Biochemist: The target is the sulfate transporter/antisigma-factor antagonist STAS from Chrysiogenaceae: MSSPNQHSVETIDDVVVVTIGEDLNNPRSNMAFNDFLKEVYREHNPRKLLLSFEKVVFIDSSGIKEIILAHRHQQNVKGQLACAQLSTALLDLFKMVRLDKVFKIFPSRGEALEALREMP

The starting nanobody, numbered sequentially, is: QVQLQESGGGLVQAGGSLRLSCAASGTTVSKHPNGWYRQAPGKEREFVAAIFPSGRTYYADSVKGRFTISRDNAKNTVYLQMNSLKPEDTAVYYCAVFKLNFDDDDDYDYWGQGTQVTVSS

This is the structural model for those sequences.
């Protein structure tokens, strides 16, 4: 079902960092990511969540919806969400659906962590 | 009702070429991102190439320089030209149309049935 080696979570200071470990491009991978995020919310209750796309080449529309749901979850808990290390293909995809205007997007993990640290 | 039909697969010698076609009905290919994915036996489906409405194209590193995605709007068809084929390109190839609209409840990804590509050494 889900692959435990595909996604990872770590905490750096007060930021919970999720590294997405595979493309979100089919029902199995999208469901596995959704399940992984639910565990992150339950176990870590993040107020500052960073999604790292360093291992992601492309995602489908259902994968994009999972990212939108993560954003809405962080809004509901009055927390923050940032995205980092998007490939040029993913950045163009986000721009096409106007998510670059919604998400805090950074070229590097370090820049994202610095930005999140400065937030309340 | 969107339907995607792949064709052009088959058996080819290493170093050879194939051209895959994806004929679409029920949607206009030029209005949405289109992609090709592949799945080898025992492996996860992986991204191969995408073409956006703007005409901009993207490729997985493993196929860059060897594969070319293109679109014929008059025929409502997306193509994958595969050159310099290697045994590791052996897979079922799927075309997809990604109707990305997060402000509407009709966001659907459509996939073809797949076409087999086998590259013999």
């Amino acid at each position: 079902m889900s692959s435990p080696n595909q996604h990872s979570v770590e905490t750096i200071d007060d930021v919970v960092v999720v590294t997405i470990g595979e493309d979100l491009n089919n029902p199995r991978s999208n469901m596995a990511f959704n399940d992984f995020l639910k565990e992150v919310y339950r176990e870590h209750n993040p107020r500052k969540l960073l999604l790292s796309f360093e291992k992601v080449v492309f995602i489908d529309s259902s994968g994009i919806k999972e990212i939108i749901l993560a954003h809405r979850h962080q809004q509901n808990v009055k927390g923050q969400l940032a995205c980092a290390q998007l490939s040029t293909a993913l950045l163009d995809l986000f721009k096409m659906v106007r998510l670059d205007k919604v998400f805090k997007i950074f070229p590097s993990r370090g820049e994202a962590l610095e930005a999140l640290r400065e937030m309340p | 009702q969107v339907q995607l039909q792949e064709s052009g697969g088959g058996l080819v010698q290493a170093g050879g070429s194939l051209r895959l076609s994806c004929a679409a009905s029920g949607t206009t290919v030029s209005k949405h991102p289109n992609g090709w994915y592949r799945q080898a036996p025992g492996k996860e489906r992986e991204f191969v190439a995408a073409i956006f409405p703007s005409g901009r194209t993207y490729y997985a590193d493993s196929v860059k320089g060897r594969f070319t995605i293109s679109r014929d709007n008059a025929k409502n068809t997306v193509y994958l030209q595969m050159n310099s084929l290697k045994p590791e390109d052996t897979a079922v190839y799927y075309c997809a149309v990604f109707k990305l609209n997060f402000d509407d409840d009709d966001d659907y990804d459509y996939w073809g049935q797949g076409t087999q590509v086998t590259v013999s050494s």

Structural biologist: Every structure and outcome here is a computed prediction, unconfirmed by experiment.

Biochemist: Suppose someone swaps in D109T in CDR3. Is that an upgrade for binding?

Structural biologist: Yes, a predicted upgrade, and it carries forward. The aspartate hydrogen-bonds to target S61 but sits against the negatively charged target D60. Threonine keeps a bond to S61 and probably relieves the repulsion.

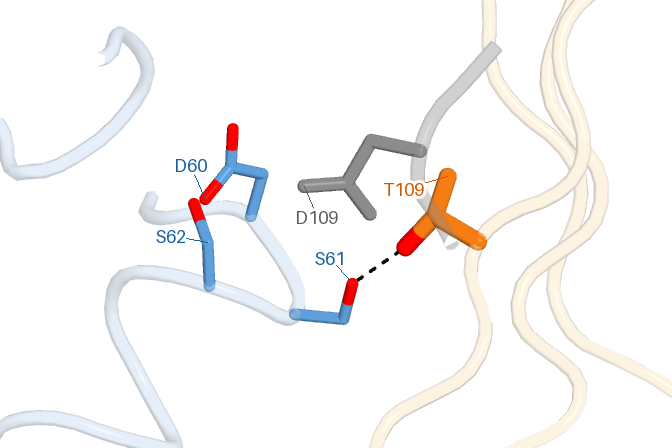
D109T near target D60 and S61, with the old side chain gray, the new one orange and target residues blue. These views use one predicted model apiece and draw its polar contacts as dashes; the discussion ignores those that don't recur across predictions.

Biochemist: Is adding P33I/Y108G favourable or unfavourable?

Structural biologist: Favourable, as modelled, so D109T/P33I/Y108G becomes the best design so far. In CDR1, isoleucine rests on target M96 as proline does, while CDR3 position 108 grazes target S61 either way. These contacts don't explain the gain or single out either replacement.

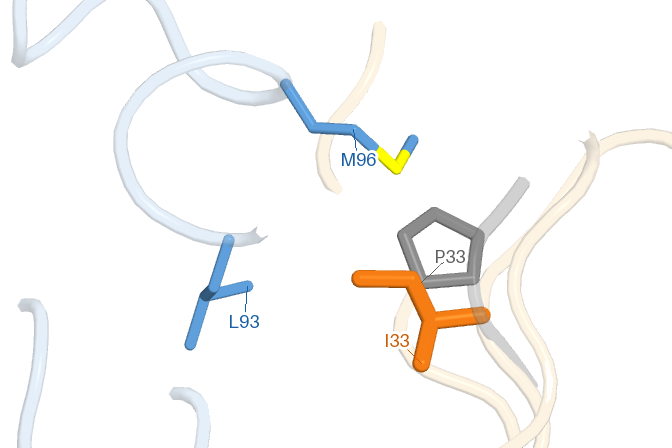
P33I beside target L93 and M96.

Biochemist: I'm tempted to drop F98G/G108Y/T109D from the panel. Would I miss a better binder?

Structural biologist: No, drop it; predicted binding falls sharply, with no reliable pose. In CDR3, glycine removes a ring lying against target F58 and D60, while the reversions restore tyrosine and the acid near D60. Lost packing and renewed repulsion may both contribute.

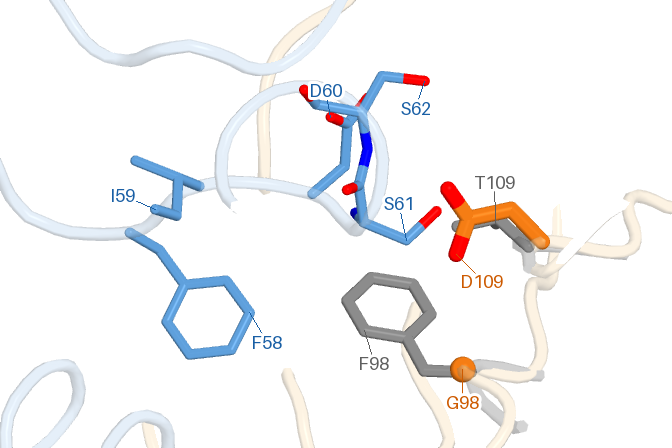
T109D and F98G, overlaid on the earlier pose, near target F58, D60 and S61.

Biochemist: Would L100V/F102M in CDR3 be an upgrade?

Structural biologist: No, a predicted downgrade. Position 100 trades target S61 for M96 while keeping V97, and methionine reaches target I64 and K65, where phenylalanine has no stable contact. However, binder T109 loses its backbone-mediated hydrogen bonds with S61, which may outweigh the new packing.

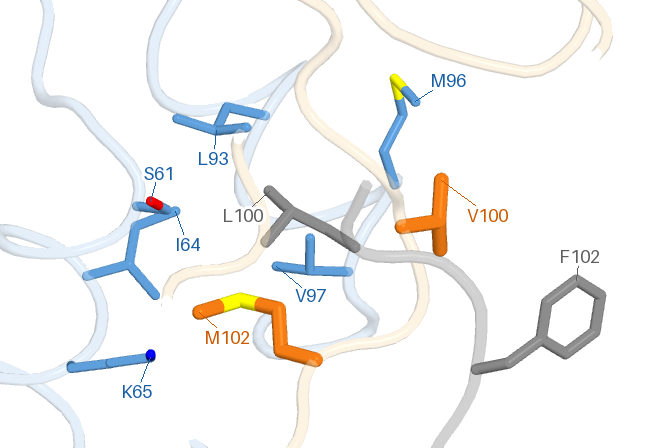
L100V/F102M among target I64, K65, M96 and V97.

Biochemist: Is T109R favourable or unfavourable?

Structural biologist: Strongly unfavourable in the prediction, which finds no convincing bound arrangement. Threonine hydrogen-bonds closely with target S61, and arginine is probably too long for that spot, despite the acidic target D60 nearby.

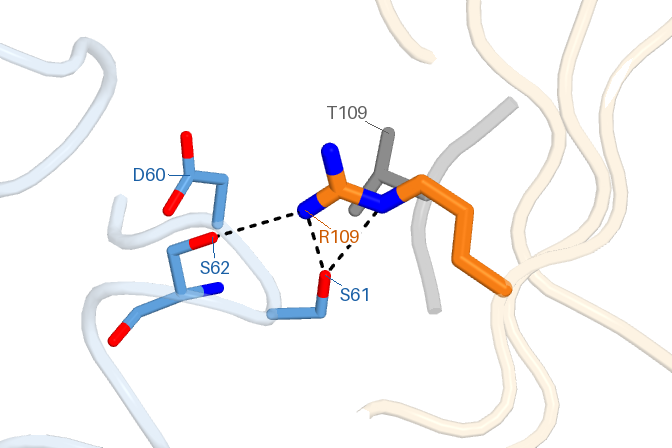
T109R beside target D60, S61 and S62.

Biochemist: Would dropping Y58E/L100F/N101S mean missing a better binder?

Structural biologist: No, expected binding is far worse and the pose uncertain. Binder Y58 in CDR2 lies against target T88, A89 and D92 and hydrogen-bonds to D92, which glutamate might repel. Phenylalanine could crowd leucine's place at target S61 and V97, while binder N101 has no lasting contact to lose.

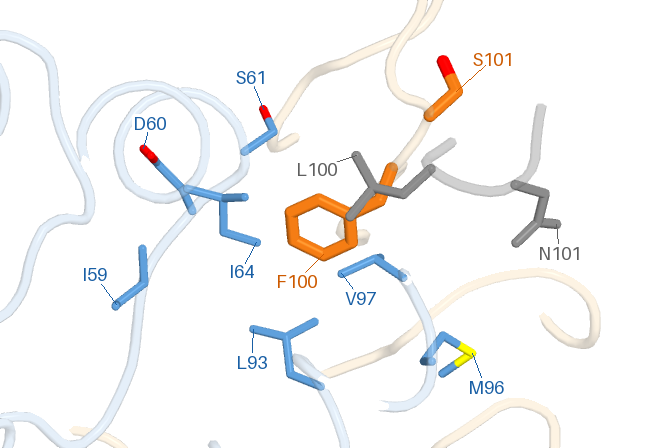
L100F and N101S near target S61, I64 and V97.

Biochemist: Suppose someone swaps in F52L/P53L/N101S. An upgrade?

Structural biologist: No, a large computed downgrade, without a trustworthy pose. In CDR2, F52 touches target F58, D92 and L93, and P53 meets target M96. Losing the aromatic ring and the rigid proline may unsettle that fit, though N101S isn't tested separately.

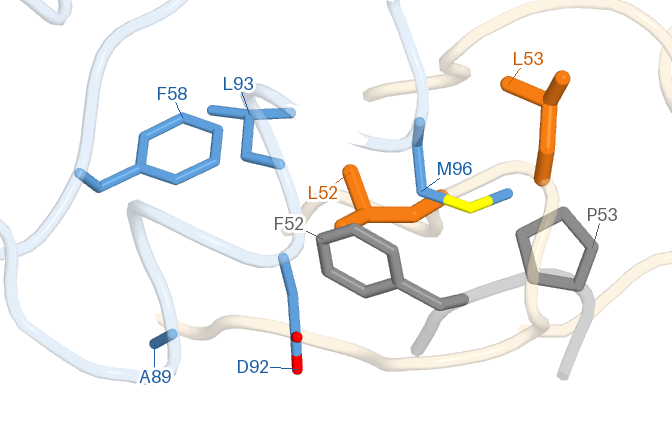
F52L and P53L facing target F58, D92, L93 and M96.

Biochemist: How does K99R/D107E in CDR3 come out, favourable or unfavourable?

Structural biologist: Unfavourable, by prediction. Neither original residue holds a steady contact; arginine just brushes target S61, and glutamate target K65. Binder I33 and L100 gain packing, but T109 loses a hydrogen bond to S61 and framework E44 stops packing against target R28, possibly a poor exchange.

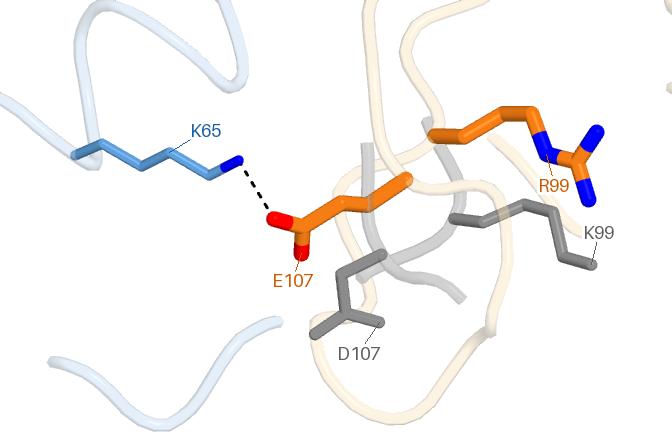
D107E and K99R with target K65.

Biochemist: If I skip K99R/L100V, do I miss a better binder?

Structural biologist: No, this candidate is predicted to bind about the same, so it isn't kept. Position 99 stays uninvolved, valine exchanges target S61 for M96, and binder F102 settles against target S61 and I64. The packing seems rearranged without net benefit.

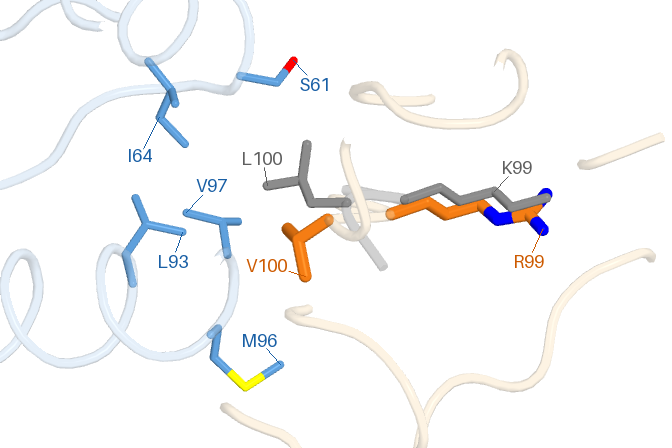
L100V and K99R with target S61, I64, M96 and V97.

Biochemist: Would swapping in T109S be an upgrade?

Structural biologist: No, a modelled downgrade. Serine retains a hydroxyl, yet loses the hydrogen bonds with target S61 and only skims target D60. Threonine's methyl branch may help hold the bonding geometry.

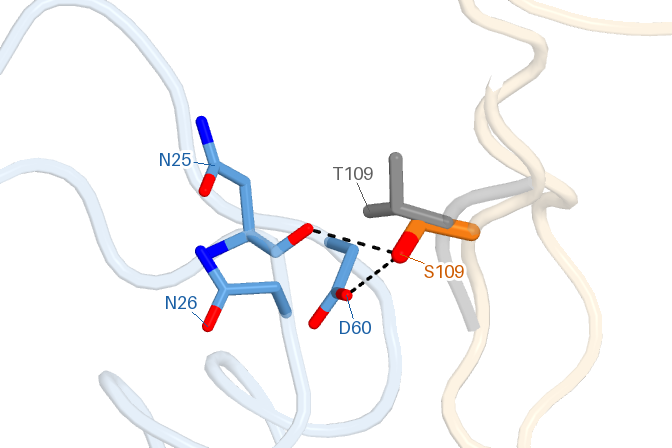
T109S, with the old binder overlaid on the new pose, near target N25, N26 and D60.

Biochemist: Is Y58K/F98R favourable or unfavourable?

Structural biologist: Very unfavourable for predicted binding, with no dependable placement. The binder gives up one ring against target T88, A89 and D92, and another against target F58 and D60. Flexible positive side chains apparently can't substitute, even beside those acids.

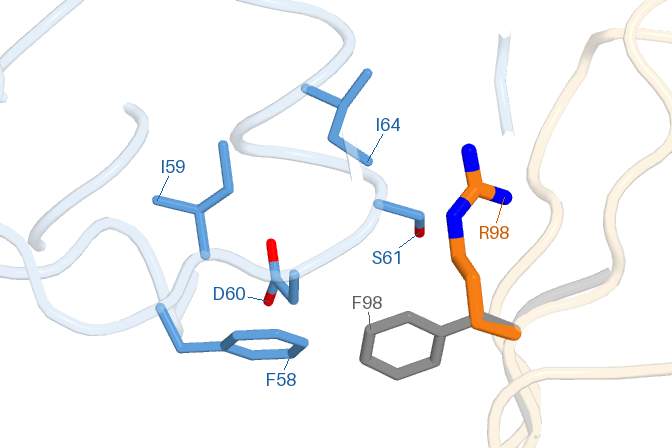
F98R, overlaid on the earlier pose, near target F58 and D60.

Biochemist: I'm tempted to drop R56P/Y58P/F98Y. Would I lose a better binder?

Structural biologist: No, computed binding declines steeply and the pose is unresolved. The prolines remove the CDR2 side chains that form a salt bridge and a hydrogen bond with target D92, and may distort the backbone. Tyrosine adds a hydroxyl near target F58 and D60, with its own effect unknown.

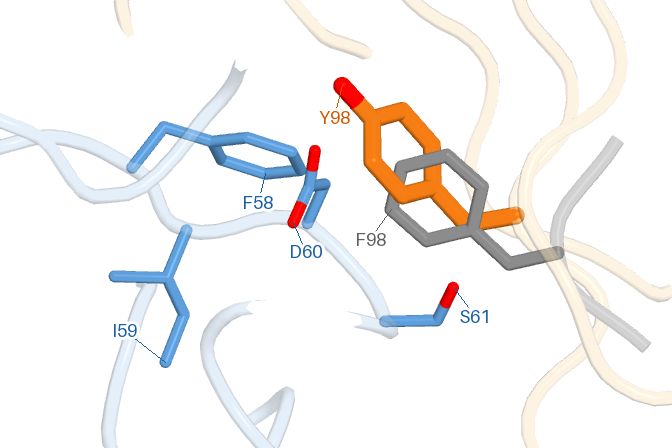
F98Y beside target F58 and D60.

Biochemist: Suppose D107E goes in alone. Is that an upgrade?

Structural biologist: No, a large predicted downgrade. Glutamate leans on target K65, whereas aspartate has no regular partner. Binder L100 gains target L93, but T109 loses its bond to the backbone of target S61. These small changes don't readily explain so large a decline.

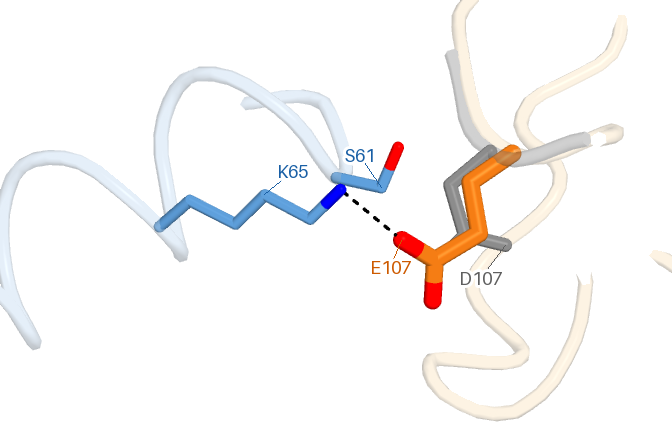
D107E, with the old binder overlaid on the new pose, near target S61 and K65.

Biochemist: Would you call F52Y/Y58S/G108S favourable or unfavourable?

Structural biologist: Unfavourable, as modelled, and the pose moves. Position 52 keeps target F58 and L93 but trades D92 for A89. Binder S58 bonds to the backbone of target V57 in place of tyrosine's contacts around D92, and S108 makes only glancing contact. Binder I33 also leaves target M96 for F58. A looser hold on D92 may be the cost.

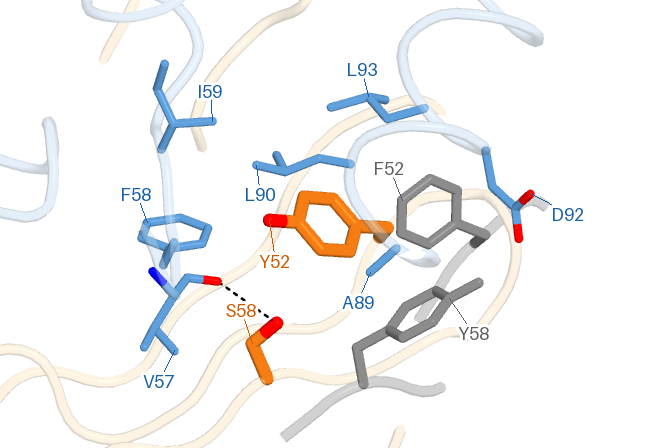
F52Y and Y58S among target V57, F58, A89 and D92.

Biochemist: Would leaving out A50L/L100V/D107E mean missing a better binder?

Structural biologist: Yes, keep it; predicted binding is far better. In a shifted pose, leucine puts a larger CDR2 side chain against target F58. Position 100 now meets target I64, L93 and M96 as well as S61 and V97, and binder E107 forms a salt bridge with target K65. Binder I33 and F102 gain packing, while E44 leaves the like-charged target E22 and stops packing on target R28. Since D107E alone hurts and other L100V candidates bring no gain, the replacements probably depend on one another.

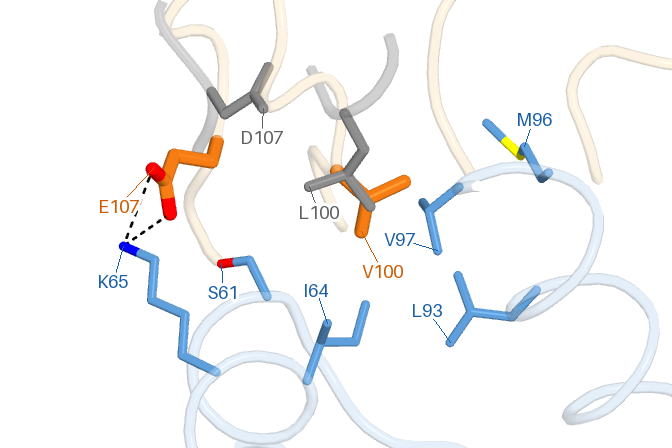
L100V and D107E among target I64, K65, L93, M96 and V97.

Biochemist: Which design is best overall?

Structural biologist: The one carrying P33I/A50L/L100V/D107E/Y108G/D109T, with a confidently modelled interface and far better predicted binding than the start: QVQLQESGGGLVQAGGSLRLSCAASGTTVSKHINGWYRQAPGKEREFVALIFPSGRTYYADSVKGRFTISRDNAKNTVYLQMNSLKPEDTAVYYCAVFKVNFDDDDEGTYWGQGTQVTVSS

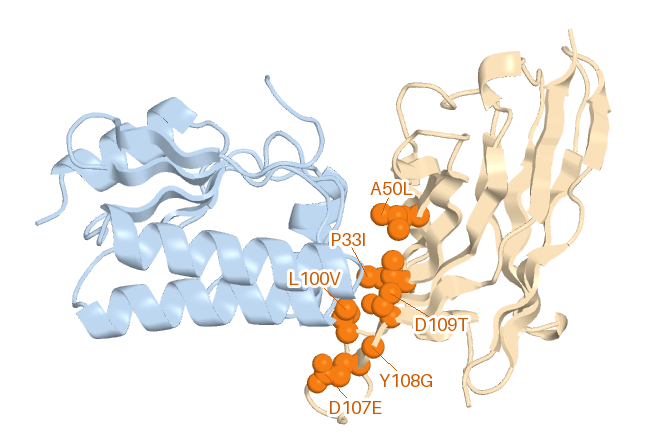
The final complex, with the target pale blue, the binder pale orange and side chains that differ from the start as orange spheres.

Biochemist: What does this target want from a binder?

Structural biologist: The predictions favour hydrophobic cover for target F58 and the helical residues I64, L93, M96 and V97. The binder supplies it with aliphatic I33, L50, P53 and V100, and aromatic F52, F98 and F102.

Around that patch, they favour matched polar partners. Binder R56 and Y58 hold target D92, binder D103 pairs with target R98, and binder E107 with target K65, though that glutamate accompanies a gain only alongside A50L/L100V. Position 109 does best with compact, neutral threonine. In the final pose it hydrogen-bonds to target D60, while the backbone of binder G108 bonds to target S61.

They argue against aspartate, arginine or serine at 109. They also disfavour giving up the binder's rings at 52, 58 and 98, although that evidence comes only from combined replacements.